The target was a RadC-like JAB domain-containing protein from Bacteroidota. Its site consisted of two helical stretches and nearby loops, with hydrophobic side chains lying beside charged ones.

Target sequence: MTASQTASQFKVTEVELVYRNKVHPSERVRINKSEIAYQVLKSTWNENRIGLVEEFKILLLDLRNNCLGISEIASGGMTMVSVDPALIYATALKAKANKIILAHNHPTAHLDPSEADIDLTNKLAQGGEILGLKVVEHIILSSHGYYSMADHGWIP

The starting design was an 89-residue minibinder that met this site with its first and third helices: SKDTPAQLAELQRLLIMTGQLMNLVLETESYISRDPEKGRAVLAEAREKAAEVQARFDASPSTSEFARRVRKLFQFVENLRGEAARRLQ

Folding the sequences together gives this model.
């Protein structure tokens, strides 16, 4: 499947390629609701791994919540230290993002954020604000649903 | 003022090194309760990285807005490092 085929209805970074007879900057997905964020993440997440391996990714947004892309940050052995703040911030700045959505999956059905998830989110948000990068959301997902930390008041 | 390409490359390196320092601080914190001796060892690595980052900032001539933000991020991470150190006392 080409770049246009990897996201069934969404072309995050690839839709930005823009004019490949399909995707134009004006056609980027606008992610202004947690359910939309989940759908973009679910549609681009490897369905063979979402139930087996913890992965951490980010969605990169402009000021108007248009999705500029998705980036994989960590895979397997998920601990606080496996999520690299340098990679998150450098990637976001290189993409010229203004906002970041954090995301990781729980292979089980247990979607509530851990204390470590909350702590990491807060620290990444504080560092992001210093760099002009607003962490606006953290989605925890499984094959069957998601938990929005923003909707539950965890985003500082 | 605008950074030259060389200044920008150095600031991008400083950003990466500051994020690496933040990762060492997070690792230190993960050991505070379950393995304080390991926490102290990782904290020692964080101290060395912090000194390296400080020395490179001291040698950097940039006064750009980006430089100011990376310096503030370093200060934020240093505060986290100080808190982790106090928790390991």
């Amino acid at each position: 499947m080409t770049a246009s085929q990897t996201a069934s209805q969404f072309k995050v970074t690839e839709v930005e390629l823009v004019y490949r007879n399909k995707v134009h900057p004006s056609e980027r997905v606008r992610i202004n609701k947690s359910e939309i964020a989940y759908q973009v993440l679910k549609s681009t997440w490897n369905e063979n791994r979402i139930g087996l391996v913890e992965e951490f990714k980010i969605l990169l947004l402009d000021l108007r919540n248009n999705c500029l892309g998705i980036s994989e940050i960590a895979s397997g052995g998920m601990t606080m230290v496996s999520v690299d703040p340098a990679l998150i911030y450098a990637t976001a700045l290189k993409a010229k993002a203004n906002k970041i959505i954090l995301a990781h999956n729980h292979p089980t059905a247990h979607l509530d954020p851990s204390e470590a998830d909350i702590d990491l989110t807060n620290k990444l948000a504080q560092g992001g604000e210093i760099l002009g990068l607003k962490v606006v959301e953290h989605i925890i997902l499984s094959s069957h649903g998601y938990y929005s930390m923003a909707d539950h008041g965890w985003i500082p | 003022s605008k950074d030259t390409p060389a200044q920008l490359a150095e600031l991008q390196r400083l950003l990466i090194m500051t994020g690496q320092l933040m990762n060492l601080v997070l690792e230190t914190e993960s050991y505070i309760s379950r393995d304080p001796e390991k926490g102290r060892a990782v904290l020692a690595e964080a101290r060395e990285k912090a000194a390296e980052v400080q020395a490179r900032f001291d040698a950097s001539p940039s006064t750009s807005e980006f430089a100011r933000r990376v310096r503030k991020l370093f200060q934020f991470v240093e505060n986290l490092r100080g808190e982790a150190a106090r928790r390991l006392q």

All structures and binding outcomes described here were computed rather than measured.

## Candidate 1: position 73

The first candidate put phenylalanine in place of the binder's Leu73, which lay in helix 3 against the target's Gly127, Ile130 and Leu131. The calculation favored it. The ring kept Gly127 and Leu131 and traded Ile130 for Tyr89, probably benefiting from its longer reach to an aromatic partner. Meanwhile, binder Arg69 moved its hydrogen bond from the backbone of target Leu131 to that of Ile130. This became the best design so far.

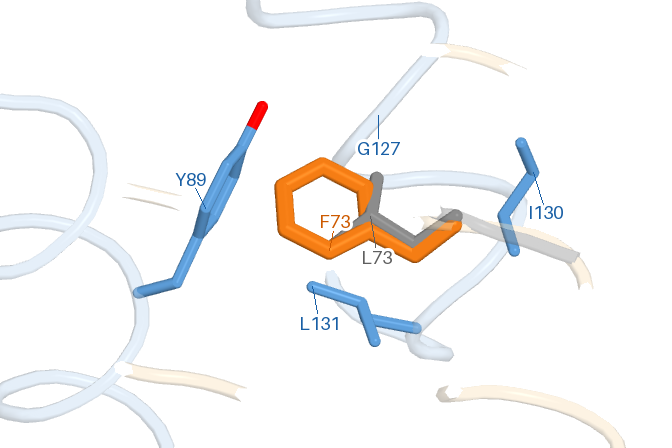
Phenylalanine (orange) in place of Leu73 (gray), with the old binder overlaid on the new pose and target Tyr89, Gly127, Ile130 and Leu131 in blue. Each close-up shows one of several predicted models, with close polar atoms joined by dashes; a bond that most other predictions lack is treated as absent in the text.

## Candidate 2: position 69

Glutamine went in place of Arg69, the helix 3 residue hydrogen-bonded to the target's Ile130 backbone. The predicted effect was negative, and arginine stayed. Glutamine only grazed target Ile130, Leu131 and Gly132, and binder Asn23 lost a hydrogen bond to the target's Val83 backbone. A shorter, uncharged side chain may be less suited to the backbone oxygens at this helix end.

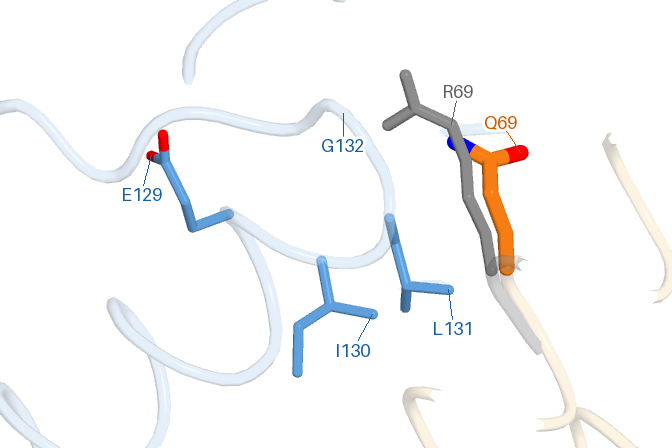
Glutamine in place of Arg69, with target Ile130, Leu131 and Gly132.

## Candidate 3: position 13

In helix 1, glutamate was tried in place of Arg13, which had no lasting contact with the target. The predicted effect was neutral, and the mutation was not kept. Glutamate found no partner either, which probably explained why reversing the charge mattered so little.

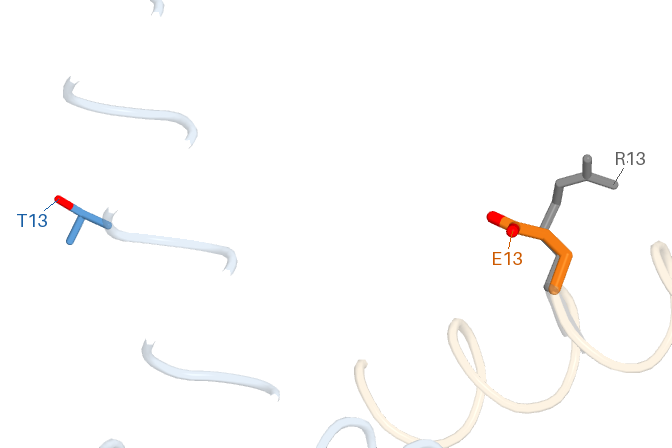
Glutamate in place of Arg13, with target Thr13.

## Candidate 4: positions 15, 22 and 73

This candidate had valine in place of both Leu15 and Met22 in helix 1, and tyrosine in place of Phe73. Leu15 had touched target Leu131; Met22, target Pro85 and Lys123; and Phe73, target Tyr89, Gly127 and Leu131. The set was strongly disfavored by the calculation and dropped. The binder could not be placed reliably, so contacts offered no explanation. Shortening two hydrophobic side chains and adding a hydroxyl could each have contributed.

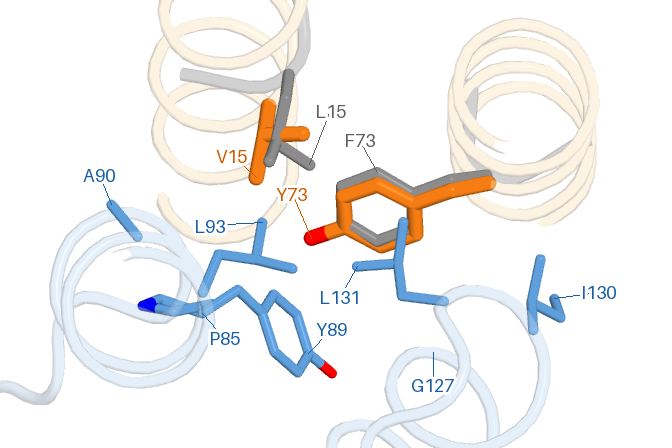
Tyrosine in place of Phe73 and valine in place of Leu15, with target Tyr89, Leu93 and Leu131.

## Candidate 5: positions 23, 69 and 73

Glutamate came in place of Asn23, valine in place of Arg69 and tryptophan in place of Phe73. Asn23, in helix 1, had touched target Pro85 and hydrogen-bonded to the backbone of Val81 and Val83. Arg69 had bonded to target Ile130, and Phe73 had reached target Tyr89. The predicted effect was strongly negative, and nothing was kept. No dependable binding arrangement emerged. Lost hydrogen bonds and an oversized ring were both plausible causes.

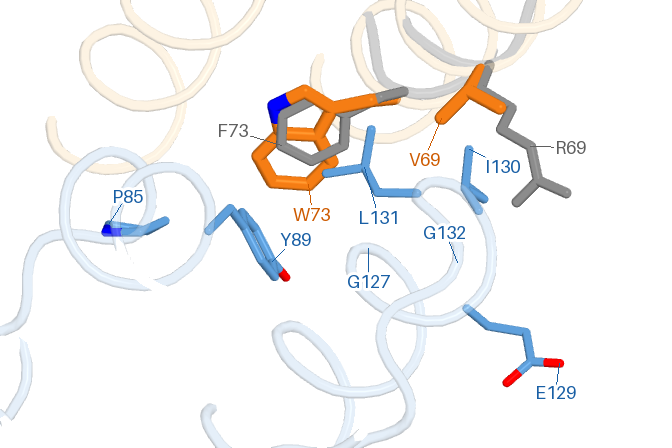
Tryptophan in place of Phe73 and valine in place of Arg69, overlaid on the earlier pose, with target Tyr89, Ile130 and Leu131.

## Candidate 6: positions 16, 19 and 26

Helix 1 received threonine in place of Ile16, serine in place of Gly19 and asparagine in place of Leu26. The originals had only brushed the target, the first two around Ala86 and the third around Pro85 and Leu120. The calculation heavily disfavored the trio, which was discarded. Thr16 skimmed target Ala86, Ser19 pressed on Pro85 and Ala86, and Asn26 touched Met80 and hydrogen-bonded to Lys123. Binder Asn23 lost its bond to target Val83. Placing polar groups against a largely nonpolar surface may have cost more than the new contacts returned.

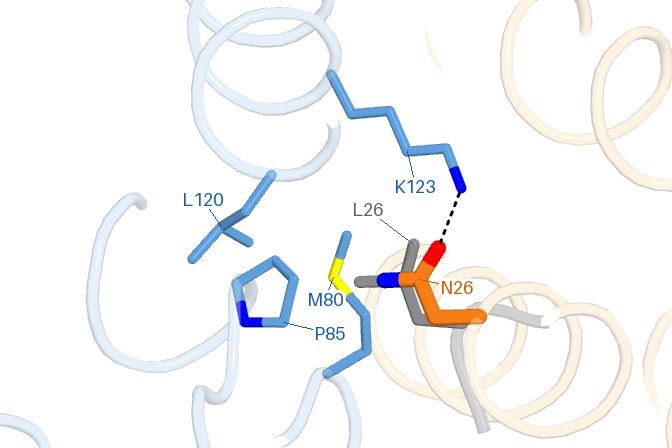
Asparagine in place of Leu26, with target Met80, Pro85, Leu120 and Lys123.

## Candidate 7: positions 22, 29 and 73

Next came glutamine in place of Met22, histidine in place of Glu29 and tryptophan in place of Phe73. Met22 had rested on target Pro85 and Lys123, and Phe73 on the patch around Gly127. Glu29, in helix 1, had formed a salt bridge with target Lys123, near the like-charged Asp119. The predicted effect was sharply negative, so the best design so far stood. With the binder's placement uncertain, the loss could not be assigned to polarity, charge or bulk.

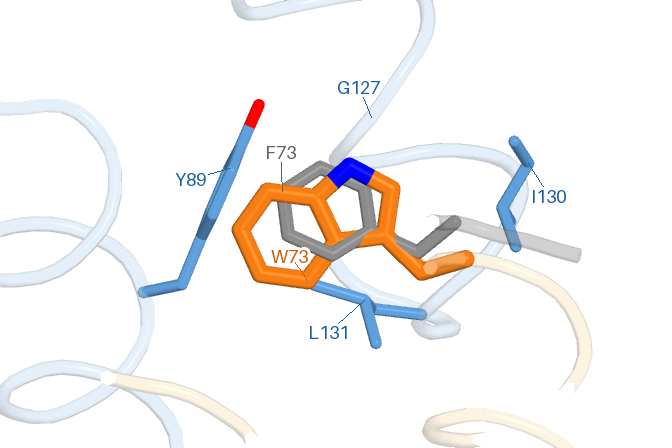
Tryptophan in place of Phe73, with target Tyr89, Gly127, Ile130 and Leu131.

## Candidate 8: positions 72, 73 and 80

Helix 3 took phenylalanine in place of Lys72, leucine in place of Phe73 and asparagine in place of Leu80. On the target, these had respectively grazed Ile130, covered the patch beside Tyr89 and leaned on Lys123. Strongly disfavored by the calculation, the candidate was set aside. It gave no trustworthy complex to interpret. Leucine at 73 had been compatible with the starting interface, so the other mutations probably shared responsibility.

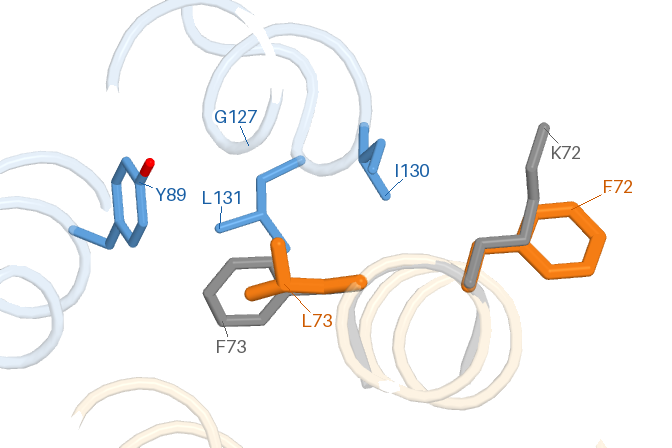
Leucine in place of Phe73 and phenylalanine in place of Lys72, with target Tyr89, Ile130 and Leu131.

## Candidate 9: position 69

The sole mutation was tyrosine in place of Arg69, the partner of the target's Ile130 backbone. Its predicted effect was strongly negative, and arginine was retained. The modelled binder had no well-defined position. A rigid, neutral ring was presumably a poor substitute for a flexible, positive side chain.

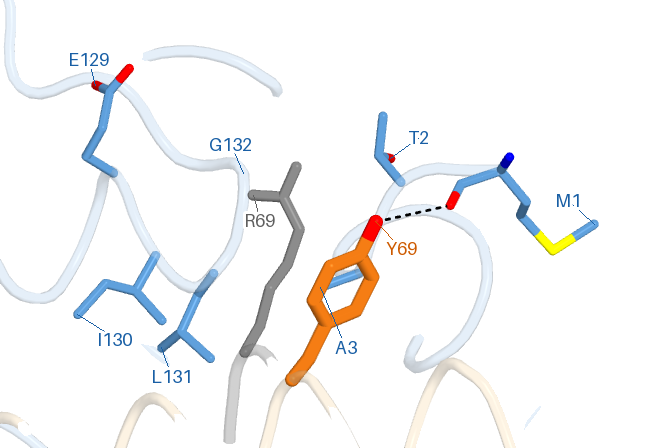
Tyrosine in place of Arg69, with target Glu129, Ile130, Leu131 and Gly132.

## Candidate 10: position 22

Leucine was put in place of Met22, which spanned target Pro85 and Lys123. The calculation disfavored it by a wide margin, and it was dropped. Leucine still met Pro85 but no longer Lys123. Since both side chains are hydrophobic, the result suggested that reach and shape mattered here too.

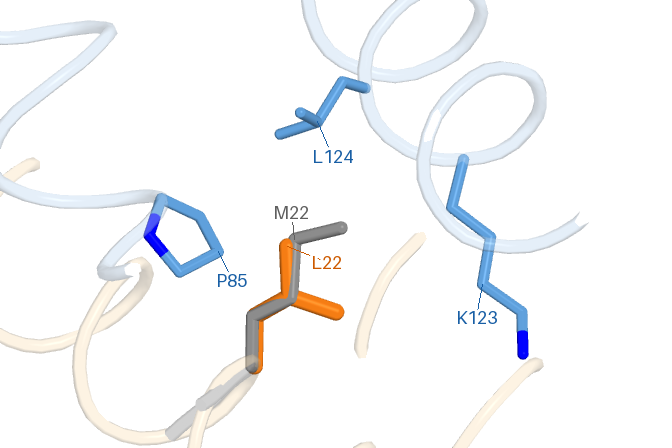
Leucine in place of Met22, with target Pro85, Lys123 and Leu124.

## Candidate 11: positions 15, 16 and 27

Helix 1 carried phenylalanine in place of Leu15, threonine in place of Ile16 and lysine in place of Glu27. Leu15 had contacted target Leu131, Ile16 had skimmed target Val15, Ala86 and Ala90, and Glu27 had lain against target Val81. A large negative effect was predicted, and none was kept. Phe15 reached target Tyr89, Ala90, Leu93 and Leu131, but the binder shifted, and Thr16 and Lys27 held no lasting contacts. The larger side chain may have gained local packing at the expense of overall fit, though its role was not isolated.

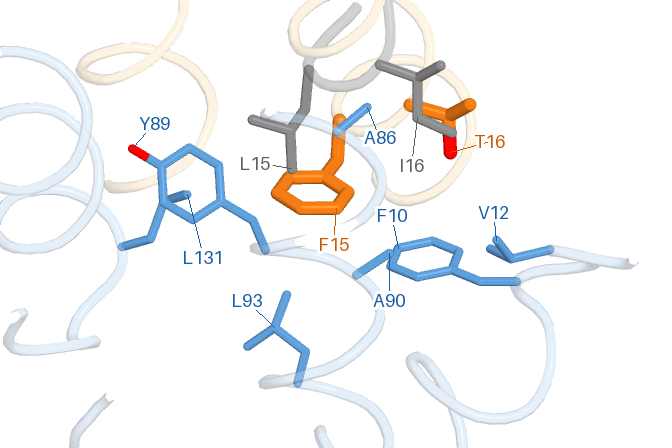
Phenylalanine in place of Leu15 and threonine in place of Ile16, with target Tyr89, Ala90, Leu93 and Leu131.

## Candidate 12: position 12

Glutamate went in place of Gln12, a helix 1 residue without a persistent target partner. The calculation was essentially indifferent, and glutamine stayed. Glutamate also remained unengaged, so its charge was probably accommodated by water.

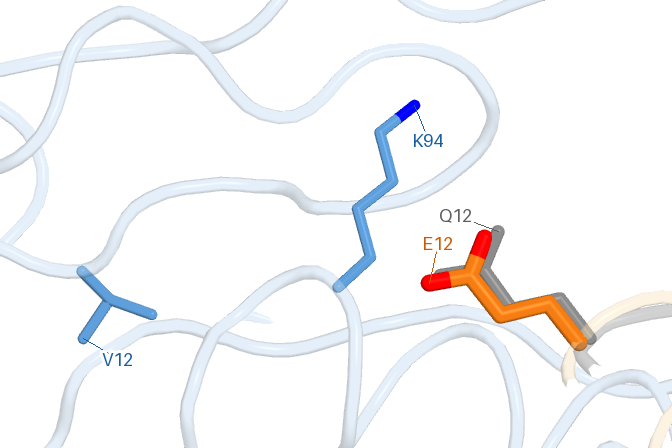
Glutamate in place of Gln12, with target Val12 and Lys94.

## Candidate 13: positions 22, 23 and 27

This candidate combined phenylalanine in place of Met22, glycine in place of Asn23 and isoleucine in place of Glu27. Met22 had touched target Pro85 and Lys123, Asn23 had bonded to the target backbone at Val81 and Val83, and Glu27 had rested on Val81. The predicted effect was positive, and all three entered the best design so far.

Phe22 kept methionine's partners and added target Tyr89 and Leu124, while binder Leu15 gained target Leu93. Gly23 only brushed Pro85, and Ile27 made no lasting contact. Broader hydrophobic packing plausibly outweighed the lost hydrogen bonds, although none of these mutations was tested alone.

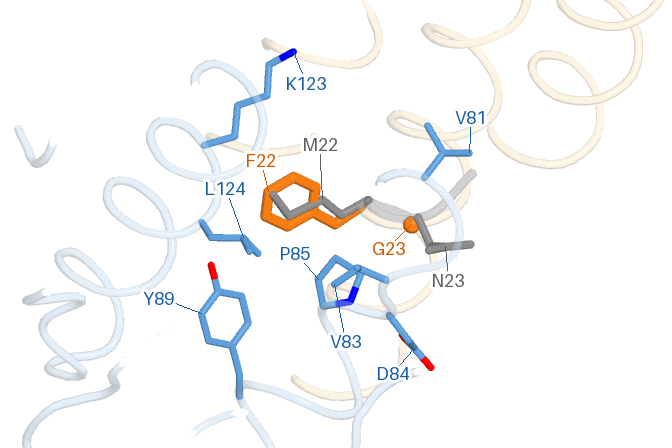
Phenylalanine in place of Met22 and glycine in place of Asn23, with target Pro85, Tyr89, Lys123 and Leu124.

## Candidate 14: position 76

Methionine was tried in place of Phe76, which extended from helix 3 over target Lys123, Gln126, Gly127 and Ile130. It was neither favored nor disfavored by the calculation, so phenylalanine remained. Methionine lost Lys123 but kept the others, suggesting that a flexible hydrophobic chain could cover this surface about as well as a ring.

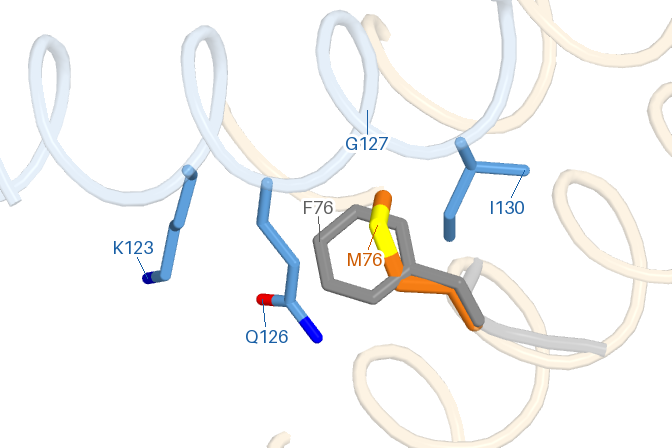
Methionine in place of Phe76, with target Lys123, Gln126, Gly127 and Ile130.

## Candidate 15: positions 13, 69 and 73

Lysine came in place of both Arg13 and Arg69, with leucine in place of Phe73. Arg13 by now formed a salt bridge with target Glu14, Arg69 bonded to target Ile130, and Phe73 touched target Tyr89, Gly127 and Leu131. The predicted effect was negligible, and the set was not adopted. The salt bridge disappeared, Lys69 lay against Leu131, Leu73 missed Tyr89, and binder Leu15 lost target Leu93. These losses did not explain the even result. Perhaps lysine preserved a useful charge at 69 while binder Phe22 covered Tyr89.

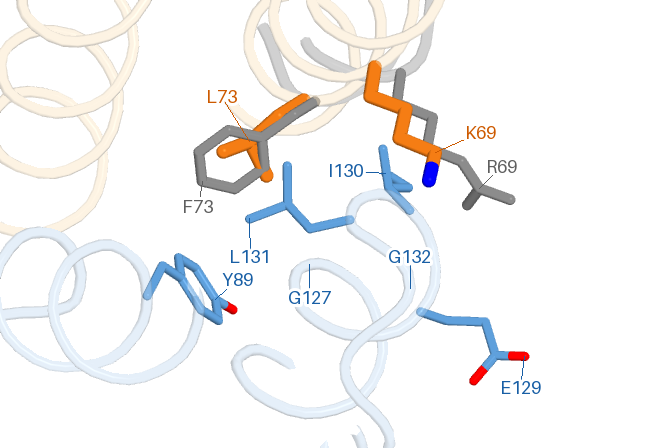
Leucine in place of Phe73 and lysine in place of Arg69, with target Tyr89, Gly127, Ile130 and Leu131.

## What the predictions favored

The best design overall was candidate 13: SKDTPAQLAELQRLLIMTGQLFGLVLITESYISRDPEKGRAVLAEAREKAAEVQARFDASPSTSEFARRVRKFFQFVENLRGEAARRLQ

It carried phenylalanine in place of both Met22 and Leu73, glycine in place of Asn23 and isoleucine in place of Glu27. The calculation strongly favored it over the start and modelled its interface with confidence.

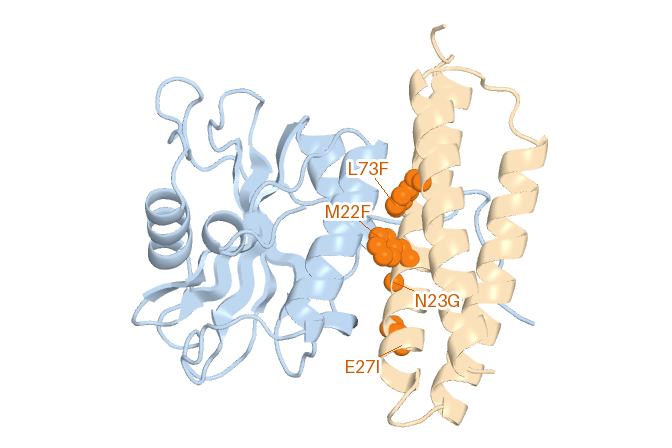
The final complex, with the target pale blue, the binder pale orange and the mutated side chains as orange spheres.

The predictions favored a hydrophobic core built from binder positions 15, 22, 73 and 76, flanked by Ile16, Leu26 and Leu80. Position 22 called for a side chain spanning target Pro85 and Lys123, with phenylalanine also reaching Tyr89 and Leu124. Leucine served at 15, and either phenylalanine or methionine at 76. Phenylalanine was preferred at 73, although leucine was tolerated in one later combination. At the edges, the favored design had a long, positive side chain at 69 and kept Glu29 paired with target Lys123, while positions 12 and 13 tolerated changes in charge.

The clearest things to avoid were leucine at 22 and glutamine or tyrosine at 69, each disfavored alone. With less certainty, because they appeared only in combinations, the predictions also argued against tyrosine or tryptophan at 73, valine or phenylalanine at 15, and polar replacements along the hydrophobic face.